Where greasy and polar groups lie side by side, a binder has to cover the former without stripping water from the latter and leaving them unpaired. That is the problem at this site on large ribosomal subunit protein bL25 from Fibrobacterota, the target of a 63-residue minibinder.

Target sequence: MELTKLVATSRVLGKSRDNARLRKAGQIPASYYGKGQENVNISISAADLRKVLAPGKRYTLLDLVIDGKEGNAAVVYNYQKDPLTQEIIHVDFLKIDETTKVKVRVPVKLNGLPVGVKTQGGTFAQQNRYIQLAAAPANIPTVIEMDISSYPAPTTFYAKDLKLAEGVELACTPRVVIFNITAKRGAKASEEA

Starting binder sequence: GPLLRRVRLIEMEDGEPIREIPTYVTIYDGESMYHVMERSARVLERKGEDPDNFIIELELENQ

Folding the sequences together gives this model.
């Protein structure tokens, strides 16, 4: 498991005009806080921040490198965006210790072509391409892979049916559907050949 | 040889289907469902849609 590093510089809390000057210089004011952590005021390059807040990356674990000091595990908790310019004006980072489970979106990779589709003429639908999991940073999987070659029609595979590694648990309802295979309907497969 | 398959891109809002975009994908020999689903999601992205709002449904009826 690798954490994306994000370089930050500590700052002294100033007036709102000082924050505007930071933004003009390409820096975004931010706060870093959490359990056992006093609020730390920092600034981060707008370009670097844009990369970690890209669509689908919101729950990415980060290593905030504050004044050159690594080991500040964090996630973006909240951010404020100027609706006119679409620029980020402030970000809150939540401190994550190494033992605290965090909620993350993890992609689900379904390997193979199921027999229910290949042989039985069923219809395959992937309801969710990602699943929300809770795990400590060291235990976060980059992907959930599974071989679906043997699944027949009909099959409904739920989040609860996933085999998760030790230290990983669901952060979504167990009844969330990952994929389903429905039986062939109304089609005359022998006549359609 | 590669097989052309019908895919239904079904937009969901509050758990209800609200719109459907039919399309086709080519399935190559030995290709897994993961790659089919990823290509389908990229079709949505090229149309300016968010794939997370869609169910991607693959049908075998086009053989």

All structures here are computer models, and all effects on binding are predicted from them rather than measured. Each design is made from the best design so far and compared with it.

## Design 1: I27M+M37L

The binder's Ile27 lies in its second strand and Met37 in its helix. Their contacts are unknown, because the starting design cannot be placed reliably on the target. Does I27M+M37L tend to improve or spoil binding?

It is predicted to improve it, and both mutations carry forward. Met27 now rests on the target's Leu113, and Leu37 on the target's Phe124 and Gln126. Burying nonpolar surface probably helps, though neither mutation can be credited alone.

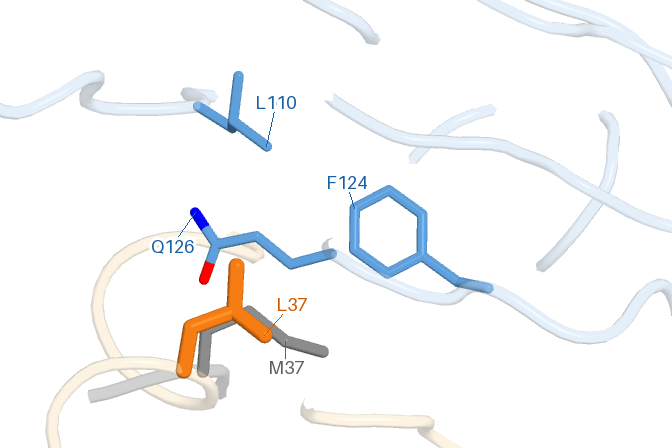
M37L with target Leu110, Phe124 and Gln126, showing the old side chain in gray, the new one in orange and target residues in blue. The close-ups each come from a single predicted structure, whose polar contacts are dashed; only those that persist from model to model count as bonds in the text.

## Design 2: N62Y

Asn62, in the binder's tail, only grazes the target's Lys184. What consequence does N62Y have for binding?

Predicted binding becomes weaker, so Asn62 stays. Tyr62 hydrogen-bonds to the backbone of target Lys118, and the binder shifts, bringing its Ala41 against target Arg129. Binder Ser32 leaves target Asn111 and Gly112, and binder Met33 loses its backbone hydrogen bond to that glycine. The losses seem to outweigh the gains.

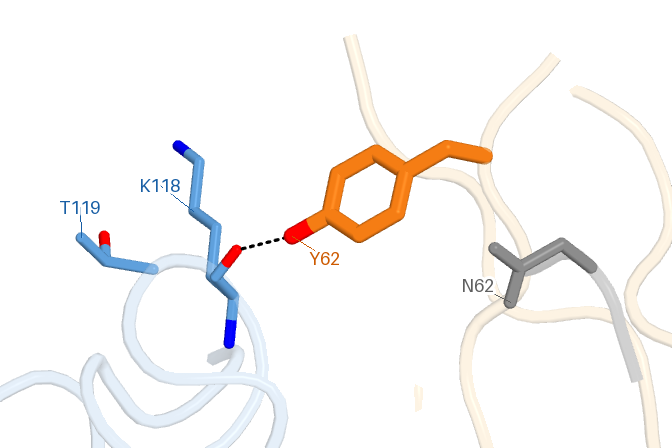
N62Y with target Lys118 and Thr119, the old binder overlaid on the new pose.

## Design 3: M27Y+L58I

The binder's Met27 touches target Leu113, while its third-strand Leu58 shares a backbone hydrogen bond with target Phe124. Does M27Y+L58I outperform the best design so far?

No, they are predicted to perform alike, and neither mutation is kept. Ile58 preserves the backbone bond, but Tyr27 finds no lasting partner. Binder Ser32 trades its packing on target Asn111 and Gly112 for a hydrogen bond to the Gly112 backbone. The Met27 contact may be dispensable, or its loss may be offset.

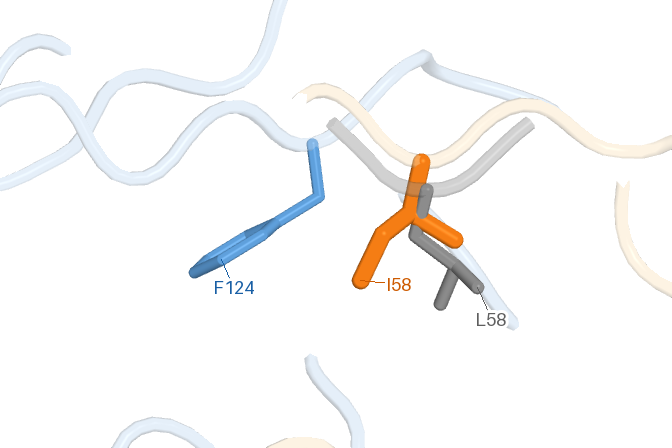
L58I with target Phe124.

## Design 4: P51Q+E61L

In the binder's loops, Pro51 leans on target Arg129, and Glu61 has no consistent target contact. Does P51Q+E61L compromise binding?

Yes, predicted binding is severely compromised, and the pair is dropped. The binder no longer has a dependable position on the target. Proline's rigid ring may have shaped its loop, but an exposed leucine at position 61 could also be responsible.

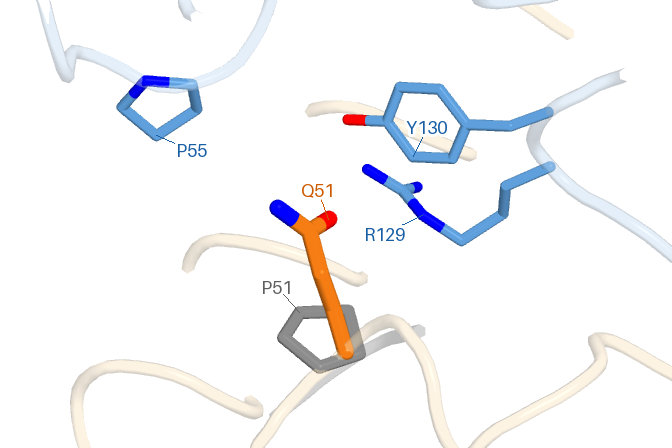
P51Q overlaid on the earlier pose, with target Pro55, Arg129 and Tyr130.

## Design 5: L58K

The binder's Leu58 pairs with target Phe124 through the backbone. True or false: L58K changes binding very little?

False; predicted binding deteriorates sharply, and lysine is rejected. No reliable pose emerges. Lysine has the same backbone groups to offer, so the likely trouble is its charge, which would be costly to bury beside the target's nonpolar residues.

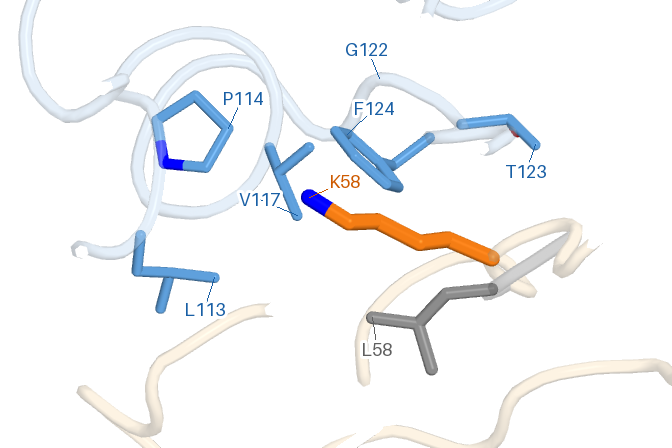
L58K overlaid on the earlier pose, with target Leu113, Pro114, Val117, Gly122, Thr123 and Phe124.

## Design 6: L58G

L58G removes the side chain from the same binder residue opposite target Phe124. Should we expect it to leave binding intact, or change it?

Expect a large change for the worse, so Leu58 remains. The binder's placement is again uncertain. Glycine is flexible and generally a poor strand former, so it may loosen the backbone that pairs with the target.

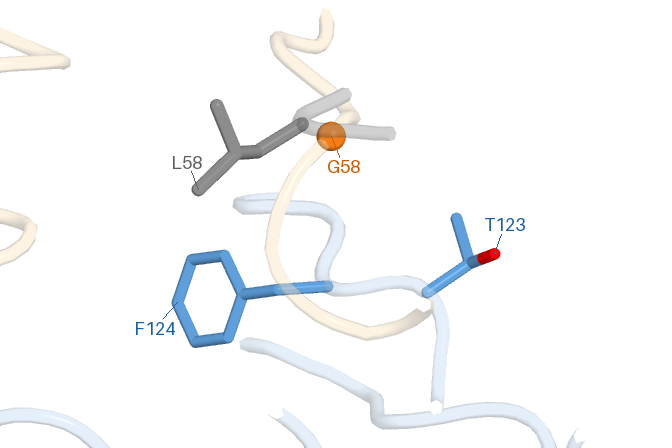
L58G overlaid on the earlier pose, with target Thr123 and Phe124.

## Design 7: S32Q+E45M

Ser32, in the loop before the binder's helix, nestles against target Asn111 and Gly112. Glu45, within that helix, just brushes target Pro55. Is S32Q+E45M likely to improve binding or spoil it?

It is predicted to spoil it, and both mutations are discarded. There is no trustworthy pose from which to read new contacts. Glutamine may be too long beside the target's loop, but this pair cannot separate that effect from the loss of a charge at position 45.

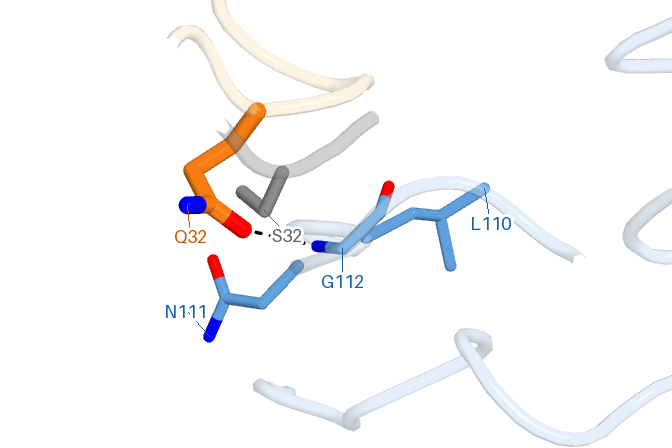
S32Q with target Leu110, Asn111 and Gly112.

## Design 8: M33Y

Met33, in the binder's helix, makes a backbone hydrogen bond with target Gly112 and lays its side chain against target Phe124 and Ile148. What does M33Y do to binding?

Computed binding becomes much weaker, and Met33 is retained. The variant finds no convincing fit. A broad, rigid ring with a polar tip probably cannot occupy the space that suits a slender methionine.

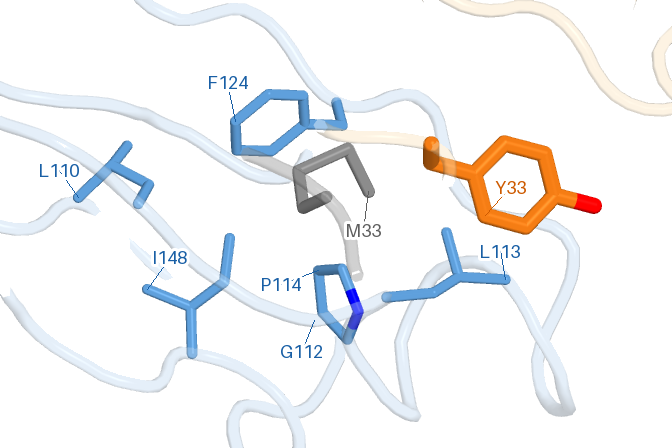
M33Y with target Leu110, Gly112, Leu113, Pro114, Phe124 and Ile148.

## Design 9: L58A+Q63W

The binder's Leu58 has its backbone bond to target Phe124, while its terminal Gln63 has no regular partner. Does L58A+Q63W outperform the best design so far?

Yes, it is predicted to bind better, and both mutations carry forward. Ala58 keeps the backbone bond, and neighboring Glu59 gains a hydrogen bond to target Thr123. Trp63 makes no persistent target contact. Alanine may let the strand settle without lysine's charge or glycine's flexibility, although the two mutations' contributions are not separated.

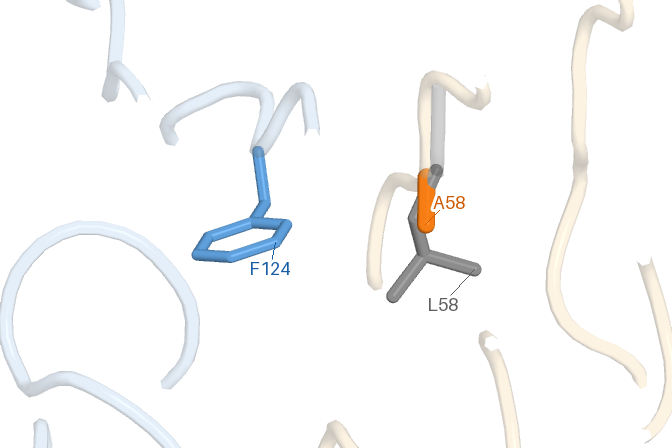
L58A with target Phe124.

## Design 10: M33I

The binder's Met33 now touches target Val117 as well as Phe124 and Ile148, and still bonds to the backbone of target Gly112. Does M33I compromise binding?

Yes, modelled binding suffers greatly, so methionine stays. No well-defined pose remains. Isoleucine is nonpolar too, but it branches next to the backbone and has less reach. Together with the tyrosine result, this suggests that shape and flexibility matter here.

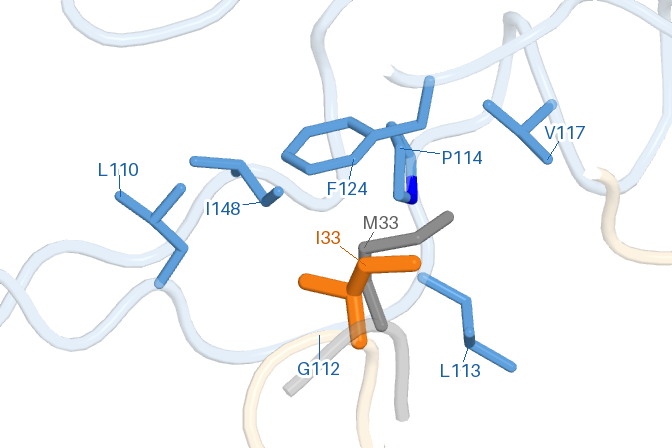
M33I with target Leu110, Gly112, Leu113, Pro114, Val117, Phe124 and Ile148.

## Design 11: R39K+I55L

Arg39, in the binder's helix, has no stable target contact, while Ile55, in its third strand, lies against target Gln127. True or false: R39K+I55L makes little difference to binding?

False; predicted binding deteriorates greatly, and neither mutation is kept. The binder cannot be placed with confidence. The contacts do not explain so large a loss from two conservative changes, or say which matters more.

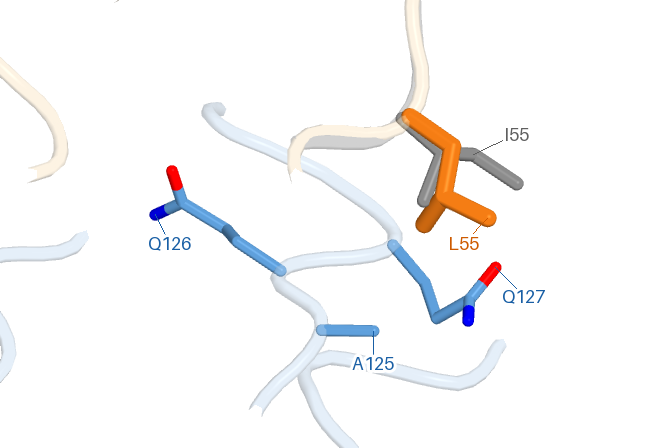
I55L overlaid on the earlier pose, with target Ala125, Gln126 and Gln127.

## Design 12: S32Q

The binder's Ser32 still sits against target Asn111 and Gly112. Should we expect S32Q alone to leave binding intact, or change it?

The predicted change is for the worse, so Ser32 stays. Gln32 touches both target residues and adds a hydrogen bond to the Gly112 backbone, so the contacts do not account for the loss. Perhaps confining a longer side chain costs more than the bond returns.

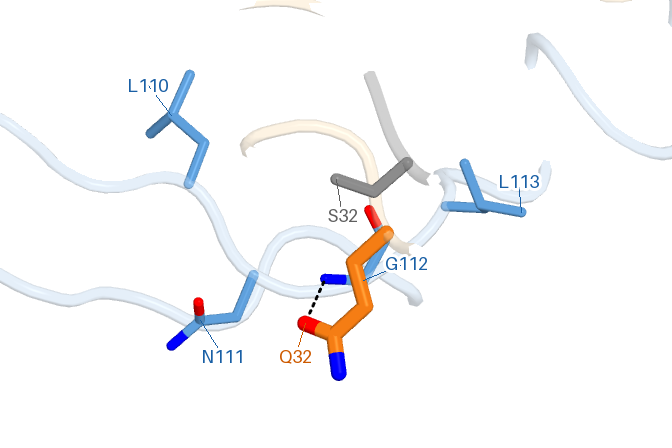
S32Q with target Leu110, Asn111, Gly112 and Leu113.

## Design 13: R5F

Arg5, in the binder's first strand, makes no sustained contact with the target. Does R5F tend to improve or spoil binding?

It is predicted to improve it greatly, and Phe5 carries forward. The new ring presses against target Leu113. Replacing a charged side chain with an aromatic one probably shields more of that leucine from water.

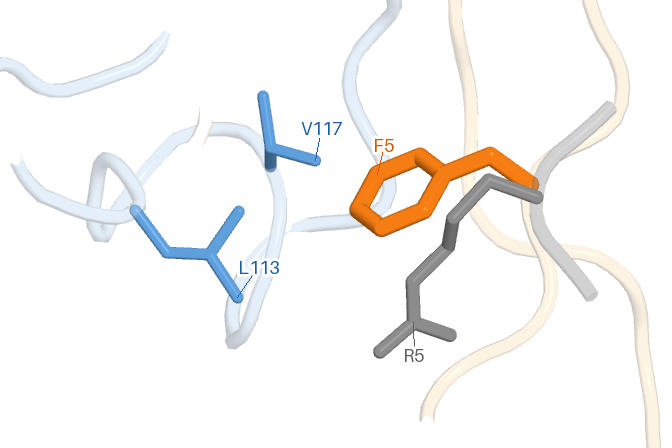
R5F with target Leu113 and Val117, the old binder overlaid on the new pose.

## Design 14: F5I

The binder's Phe5 rests on target Leu113. What consequence does F5I have?

Predicted binding becomes weaker, and Phe5 is retained. Ile5, like the original arginine, has no consistent target contact. Being nonpolar seems insufficient without the reach and broad face of the ring.

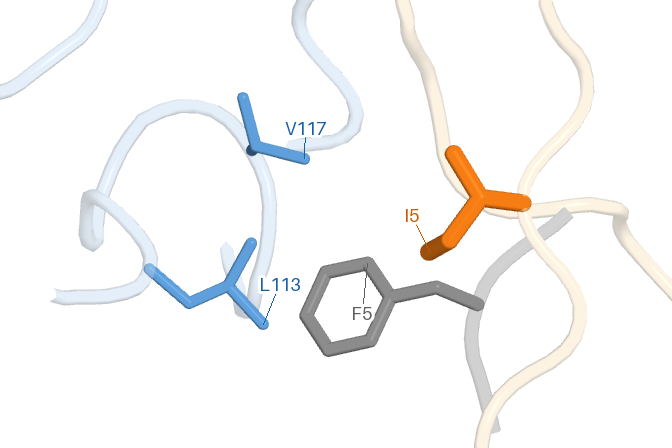
F5I with target Leu113 and Val117.

## Design 15: E59Q

Glu59, in the binder's third strand, both touches and hydrogen-bonds to target Thr123. Does E59Q outperform the best design so far?

No, their computed binding is about the same, and Glu59 stays. Gln59 keeps the packing but loses the hydrogen bond, suggesting that neither that bond nor the negative charge contributes much.

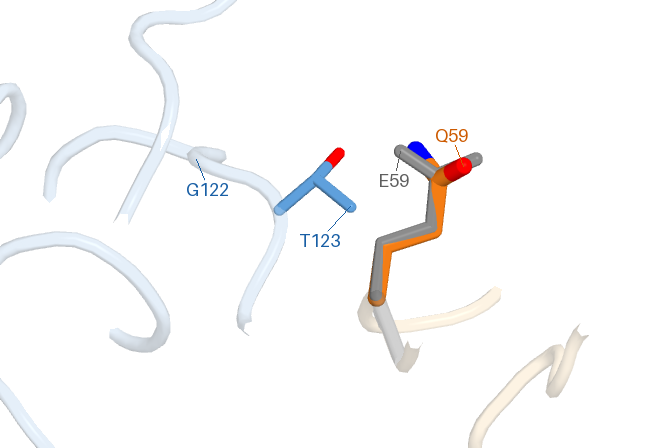
E59Q with target Gly122 and Thr123.

## What this target wants

The best design overall carries R5F+I27M+M37L+L58A+Q63W. It has a confidently modelled interface and is predicted to bind far better than the start.

Its sequence: GPLLFRVRLIEMEDGEPIREIPTYVTMYDGESMYHVLERSARVLERKGEDPDNFIIEAELENW

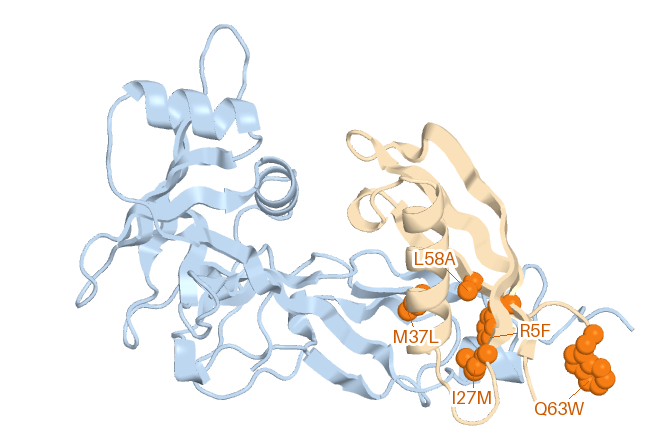
The whole final complex, with the target in pale blue, the binder in pale orange and side chains that differ from the start as orange spheres.

The predictions favor a binder strand that pairs with the target's backbone, joining binder Ile56 to target Gln126 and binder Ala58 to target Phe124. The binder's helix adds backbone bonds from Met33 and Tyr34 to target Gly112 and Leu110, respectively. Binder position 58 accommodates alanine, leucine or isoleucine, while lysine and glycine are strongly disfavored.

Around these bonds, the predictions favor nonpolar side chains of particular shapes. The clearest are a flexible methionine at binder position 33, against target Phe124 and Ile148, and phenylalanine at position 5, against target Leu113. Binder Met27 and Leu37 are supported as a pair. Binder Leu60 covers target Val117 and Lys118, and binder Glu38 and Asp52 form salt bridges with target Arg129, with Asp52 also reaching target Arg105, though no mutation tests these three positions.

Elsewhere on the binder, the predictions prefer a small serine to glutamine at 32 and accept glutamate or glutamine at 59. They argue against tyrosine or isoleucine at 33, arginine or isoleucine at 5, tyrosine at 62, and the pairs P51Q+E61L and R39K+I55L.